Researcher: The target is a DNA-binding CsgD family transcriptional regulator from Streptomycetaceae, possibly just one domain of it, and the binder is a nanobody.

The target sequence is: MNNDGPVLSALDAQVLEGVARGESTVQLASRLYLSRQGIEYRVGQMLRRFDAPNRPALVARAHALGVFAAGQWPPRVLPERVK

The starting nanobody is: QVQLQESGGGLVQAGGSLRLSCAASGRIDSNTVMGWYRQAPGKEREFVATIFDDGITTYADSVKGRFTISRDNAKNTVYLQMNSLKPEDTAVYYCAAYEFSWEGSGSSGGTVIVYWGQGTQVTVSS

This is the structural model for those sequences.
Amino acid sequence: MNNDGPVLSALDAQVLEGVARGESTVQLASRLYLSRQGIEYRVGQMLRRFDAPNRPALVARAHALGVFAAGQWPPRVLPERVK
Amino acid sequence: QVQLQESGGGLVQAGGSLRLSCAASGRIDSNTVMGWYRQAPGKEREFVATIFDDGITTYADSVKGRFTISRDNAKNTVYLQMNSLKPEDTAVYYCAAYEFSWEGSGSSGGTVIVYWGQGTQVTVSS
């Protein structure tokens, strides 16, 4: 039907998957070789883009917008949502 | 595959300015994430600044307001303008370029590779 949901960079997809897995800012920063400030910036931009007030809401809205593969753990951003 | 070459380091008096450059060559996207790190003697390498693929920049608190990261995509070159330099800014400055990939695997999705330059010495005398 409508496929106008968000499309994410490879970096942001990796950040979003980590958030959905419950990774902390420190864990994300270590895994992605970025500063904590850089991770917080990426998360903040996604919060704004998804109109979400916090990380749990970000994950829920991303799921509702069809960003994640259904019924899958660990959470996985669908390939068509990554640019 | 990616090679980074820093330049612009040197000796400068406190309060002075320097402009570092980092030219990227090899197989690198023109809008990749790039950044600067520094390492003072006896200390761990620390974050200085990052410029993201969308042009947004972030800075360590210790340099915010004094340093500006920018880039020239046509030249695959990132810059660090360092103003109001302090003796505690003395360090070897390293350029970094990031390669993020996405395969859509079930475990973690993608990978990240970080390429580092050889470093350029910045010395700020009091």

What does the site look like?

Modeller: Numbering runs sequentially along each chain, with no antibody scheme. The target's helices offer nonpolar Ala10, Leu11 and Leu32, along with Gln14, Glu17, Gln37, Tyr41 and Arg42. Its loops contribute Tyr33, Leu34, Ser35 and several residues near the C-terminus. All structures and outcomes here are computed, not measured, and come from comparing predicted interfaces.

Researcher: In the binder's CDR3, Thr111 makes a backbone hydrogen bond to target Gln14. Would T111G disrupt binding?

Modeller: No, it is predicted to enhance binding, and this mutant becomes the current lead. Glycine keeps the bond, while binder Phe52 trades contact with target Tyr41 for Leu34. Glycine's flexibility may let the loop settle more comfortably.

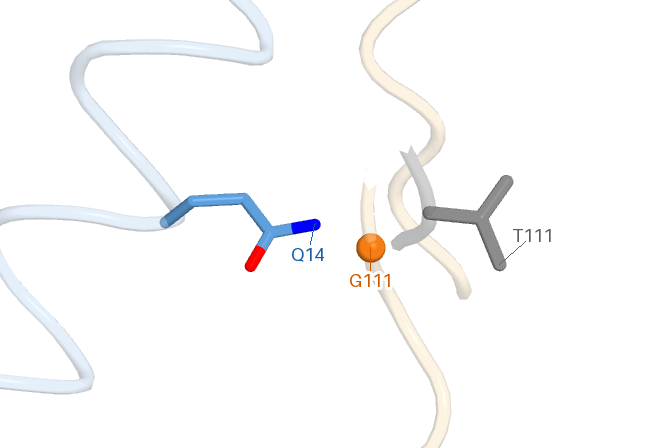
T111G beside target Gln14, with the old side chain gray, the new residue orange and the target's residues blue. Each close-up shows one of several predicted models, with close polar atoms joined by dashes; the text goes by what most predictions agree on, which may be fewer bonds.

Researcher: Glu103 in CDR3 has no consistent partner. Does E103Y strengthen the binder's hold?

Modeller: Yes, predicted binding strengthens greatly, and the edit joins T111G in the current lead. Tyr103 lies against target Pro74 and Arg76, and the backbones of binder Tyr103 and Gly104 hydrogen-bond to target Glu17. The ring probably anchors the loop, and removing a negative charge near Glu17 may also help.

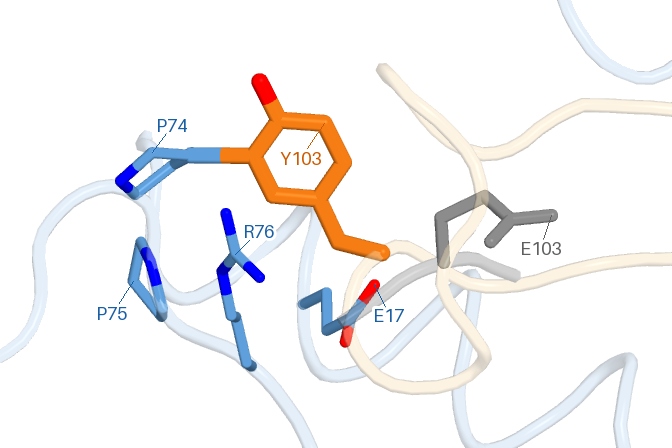
E103Y with target Glu17, Pro74, Pro75 and Arg76, the old binder overlaid on the new pose.

Researcher: Phe100 in CDR3 rests against target Ala10, Leu11, Leu32 and Leu34. Is binding preserved, improved or reduced following F100P?

Modeller: Sharply reduced, in the prediction. The mutant cannot be placed reliably, so its contacts are unknown. This nonpolar patch probably needs the broad phenyl ring, and proline may also distort the backbone.

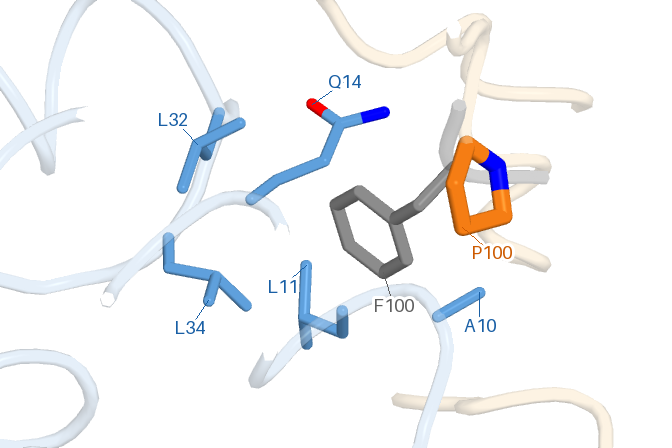
F100P with target Ala10, Leu11, Gln14, Leu32 and Leu34.

Researcher: Binder Gly104 has that backbone bond to target Glu17. Would G104W disrupt binding?

Modeller: No, modelled binding looks undisturbed, though the edit is not kept. Trp104 reaches target Ala69, Arg76 and Pro79 but gives up the bond. Binder Trp102 gains a hydrogen bond to target Glu17, while losing its packing against Gln14 and Glu17 and its bond to Val77. The gains and losses seem to cancel.

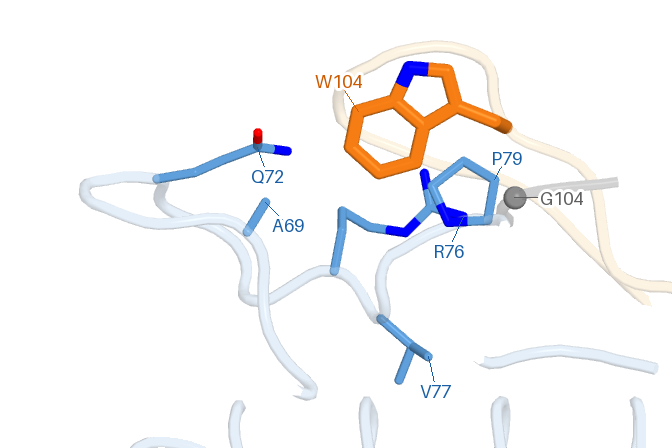
G104W with target Ala69, Arg76 and Pro79, the old binder overlaid on the new pose.

Researcher: Thr50 in CDR2 only grazes target Leu34. Does T50W strengthen the hold?

Modeller: No, predicted binding gets much weaker, and no dependable arrangement of the complex emerges. There is probably too little room for an indole, however light threonine's contact is.

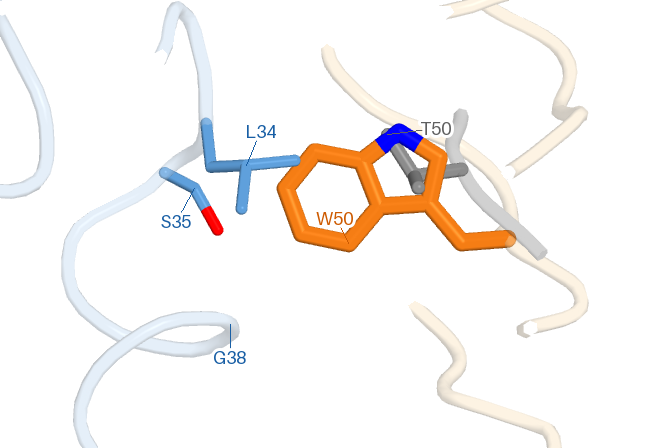
T50W with target Leu34, Ser35 and Gly38.

Researcher: Ile56 in CDR2 leans on target Tyr41. Is binding preserved, improved or reduced following I56K?

Modeller: Computed binding is greatly reduced, and the binder's placement becomes uncertain. Lysine likely offers a poorer surface to the ring, and its charge may be unwelcome near target Arg42.

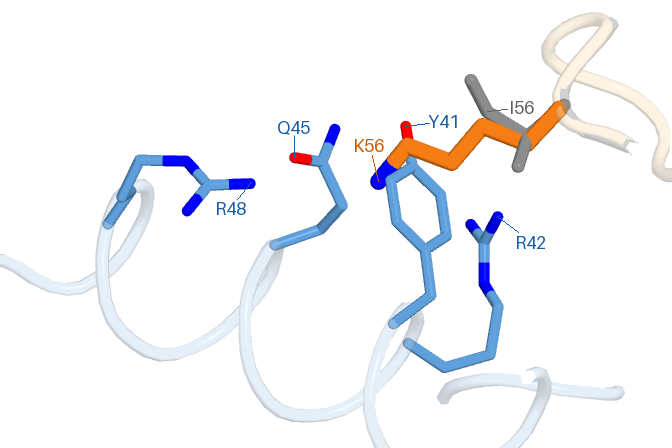
I56K overlaid on the earlier pose, with target Tyr41, Arg42, Gln45 and Arg48.

Researcher: The binder's Val33, in CDR1, brushes target Leu11 and Leu34. Would V33I disrupt binding?

Modeller: Yes, binding is predicted to suffer. Ile33 makes the same marginal contacts. Elsewhere, binder Asp54 loses its salt bridge to target Arg42, and binder Trp102 loses its packing against target Gln14 and its bond to Val77. The extra bulk may shift the binder, but the local contacts don't explain the result.

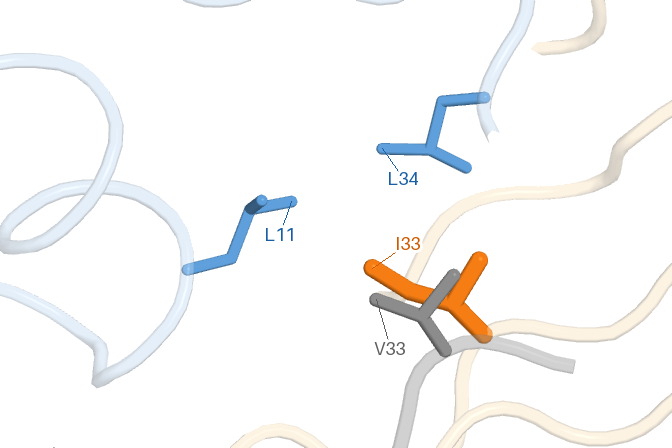
V33I with target Leu11 and Leu34.

Researcher: Back at binder Phe100, which covers target Ala10 and the nearby leucines, does F100L strengthen the hold?

Modeller: No, modelled binding gets far weaker, with no trustworthy placement. Being hydrophobic is apparently not enough, and the patch seems to need the ring's reach and flat shape.

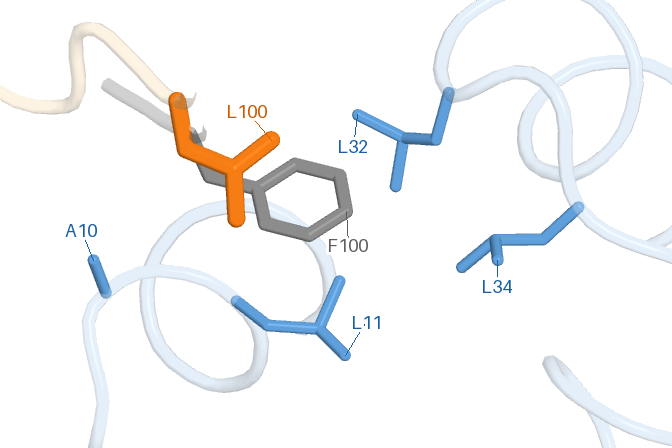
F100L with target Ala10, Leu11, Leu32 and Leu34.

Researcher: Val112 in CDR3 sits against target Leu32 and Tyr33. Is binding preserved, improved or reduced following V112Y?

Modeller: The prediction is a large reduction. Tyr112 keeps those partners and adds target Arg31, but binder Val114 loses contact with target Tyr33. The bigger side chain may crowd its neighbour away, costing more than it adds.

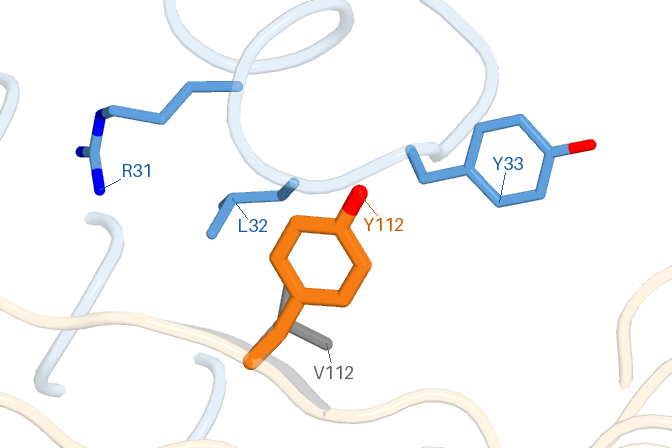
V112Y with target Arg31, Leu32 and Tyr33.

Researcher: Trp102 in CDR3 nestles among target Ala10, Ala13, Gln14, Glu17, Val77, Pro79 and Val82, and hydrogen-bonds to the Val77 backbone. Would W102N disrupt binding?

Modeller: Yes, weaker binding is expected. Asn102 retains only target Val82. Binder Tyr103 and Gly104 lose their bonds to target Glu17, and Tyr103 leaves target Pro74. A small polar side chain probably cannot fill this pocket or steady the adjoining loop.

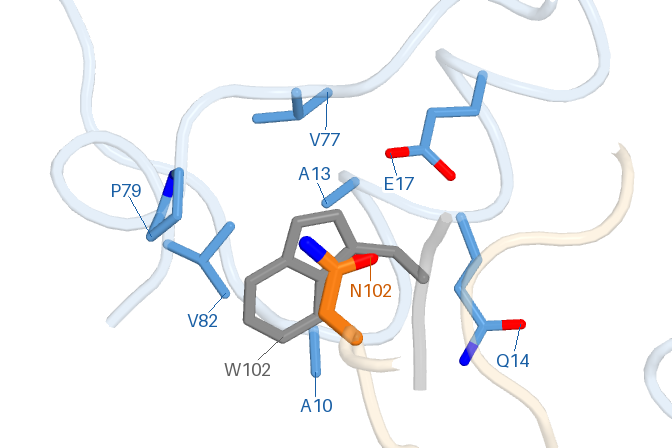
W102N with target Ala10, Ala13, Gln14, Glu17, Val77, Pro79 and Val82.

Researcher: At binder Thr50, with its faint contact to target Leu34, does T50F strengthen the hold?

Modeller: No, predicted binding is much weaker, and the complex has no reliable geometry. As with tryptophan, a ring seems too bulky here.

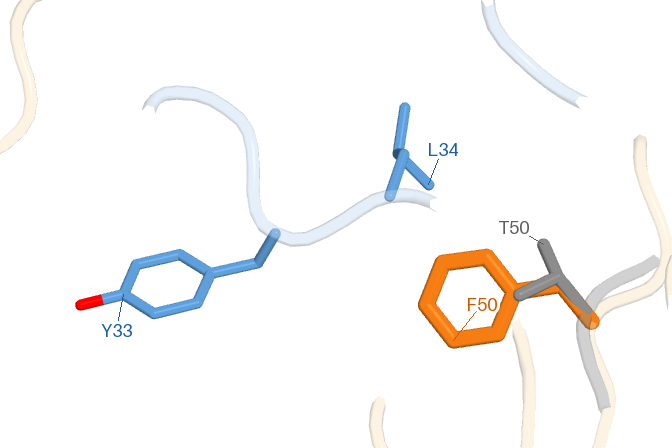
T50F overlaid on the earlier pose, with target Tyr33 and Leu34.

Researcher: Tyr98 in CDR3 contacts target Tyr33 and Leu34 and hydrogen-bonds to the Tyr33 backbone. Is binding preserved, improved or reduced following Y98R?

Modeller: Reduced, as modelled. Arg98 keeps the interactions with target Tyr33 but loses Leu34. Binder Asn31 gains a bond to the backbone of target Ala10, yet binder Tyr103 and Gly104 lose theirs to target Glu17, and Tyr103 parts from target Pro74. The ring's contact with leucine may help position the whole loop.

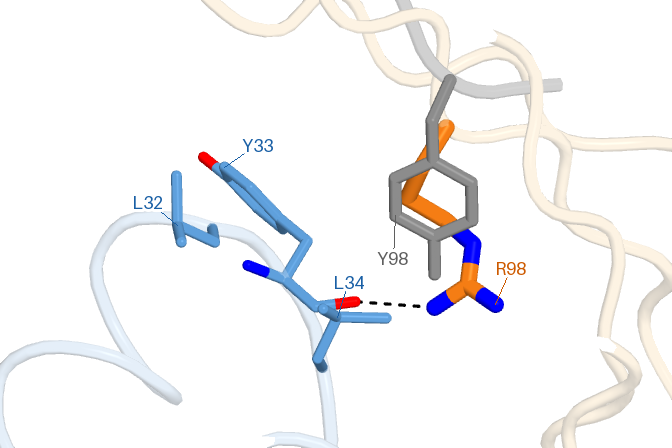
Y98R with target Leu32, Tyr33 and Leu34.

Researcher: Binder Thr50 still just skims target Leu34. Would T50V disrupt binding?

Modeller: No, predicted binding is about the same, and the current lead keeps threonine. Valine touches Leu34 just as lightly, though binder Gly111 loses its bond to target Gln14. Since valine resembles threonine in shape, size appears to matter more than the hydroxyl.

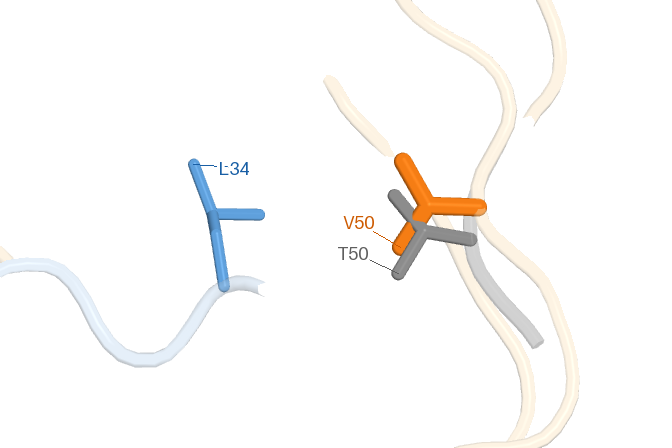
T50V with target Leu34.

Researcher: Binder Ile56 lies against target Tyr41. Does I56Y strengthen the hold?

Modeller: Yes, computed binding strengthens, and the edit is added to the current lead. Tyr56 stays against Tyr41 and hydrogen-bonds to target Gln37. Binder Asp54 gains contact with Tyr41 and loses its salt bridge to target Arg42. Unlike lysine, tyrosine offers a broad, uncharged surface with a polar tip, which likely suits this spot.

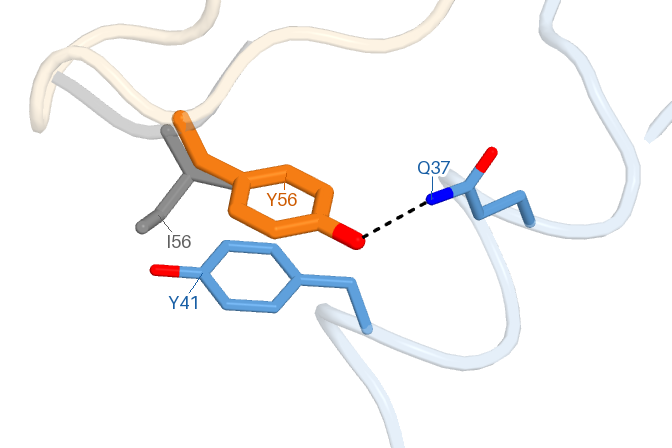
I56Y with target Gln37 and Tyr41.

Researcher: Binder Val112 meets target Leu32 and Tyr33. Is binding preserved, improved or reduced following V112G?

Modeller: Reduced, by prediction. Gly112 scarcely reaches target Arg31 and Leu32, and binder Trp102 loses target Pro79. Together with V112Y, this suggests a space suited to a modest nonpolar side chain.

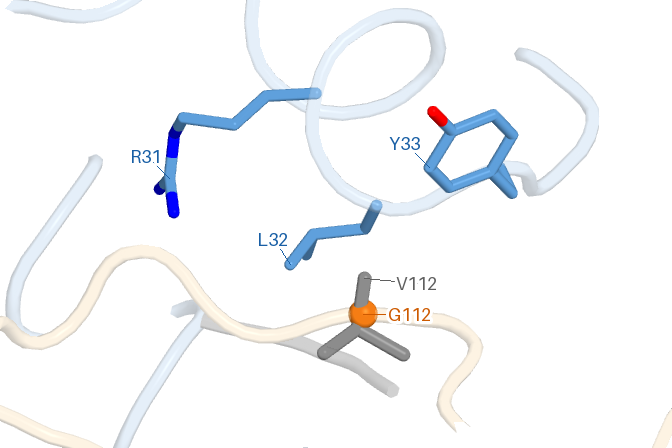
V112G with target Arg31, Leu32 and Tyr33.

Researcher: Phe52 in CDR2 fits against target Leu11, Leu34, Gly38 and Arg42. Would F52Y disrupt binding?

Modeller: No, modelled binding looks much the same, and the current lead is unchanged. Tyr52 keeps those contacts except Arg42. The shared ring probably does most of the work.

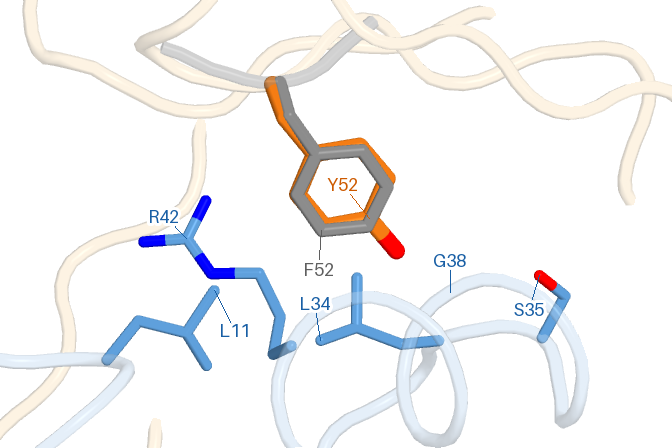
F52Y with target Leu11, Leu34, Ser35, Gly38 and Arg42.

Researcher: Binder Trp102 spans the gap from the target's Ala10 to Glu17 stretch across to its Val77, Pro79 and Val82. Does W102Y strengthen the hold?

Modeller: No, predicted binding gets weaker. Tyr102 contacts target Ala13, Glu17, Val77 and Val82, hydrogen-bonding to Glu17 and the Val77 backbone, but misses Ala10, Gln14 and Pro79. Binder Tyr103 also loses its bond to Glu17. Hydrogen bonding apparently cannot replace the indole's larger surface.

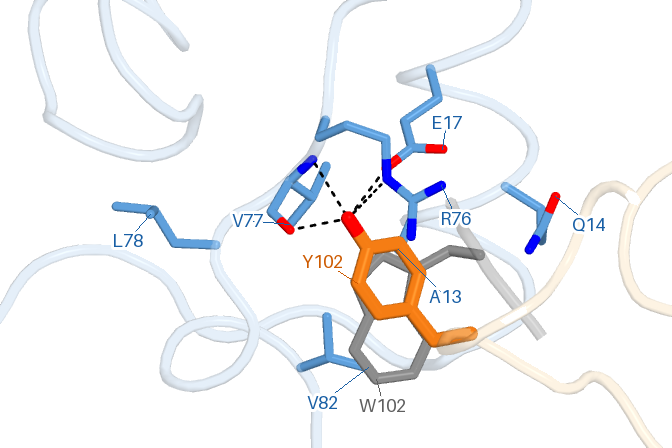
W102Y with target Ala13, Gln14, Glu17, Val77 and Val82.

Researcher: Which design ranks best overall?

Modeller: The mutant carrying T111G, E103Y and I56Y. It is predicted to bind far better than the start, with a confidently modelled interface.

Its sequence is: QVQLQESGGGLVQAGGSLRLSCAASGRIDSNTVMGWYRQAPGKEREFVATIFDDGYTTYADSVKGRFTISRDNAKNTVYLQMNSLKPEDTAVYYCAAYEFSWYGSGSSGGGVIVYWGQGTQVTVSS

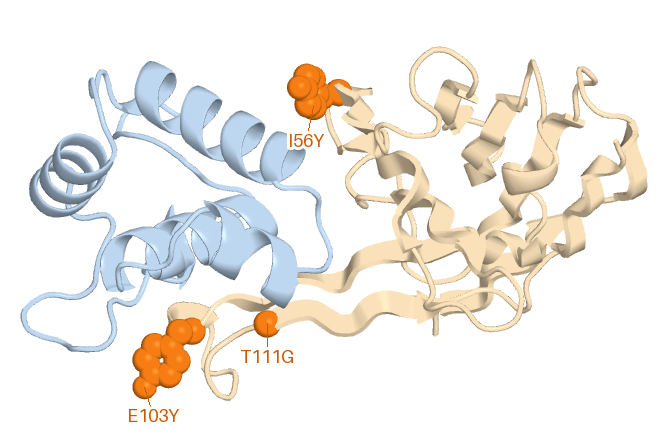
The final complex, with the target pale blue, the binder pale orange and the edits T111G, E103Y and I56Y as orange spheres.

Researcher: What does this target want from a binder?

Modeller: The predictions favor aromatic side chains over its nonpolar patches. In CDR3, that means Phe100 on the target's leucines, Trp102 between its first helix and C-terminal region, Tyr98 on its Tyr33 and Leu34, and Tyr103 on its Pro74 and Arg76. The loop's backbone bonds to target Gln14 and Glu17, and glycine is preferred to threonine at binder position 111.

In CDR2, they favor phenylalanine or tyrosine at 52 and tyrosine at 56, while Asp53 pairs with target Arg42 in the best design. Framework Tyr37 and Phe47 also meet the target, though no edit tests them.

Elsewhere in the binder, they favor compact residues: threonine or valine at 50, and valine at 33 and 112. They argue against rings at 50 or 112, removing the side chain at 112, shrinking Phe100 or Trp102, and putting a positive charge at 56 or 98.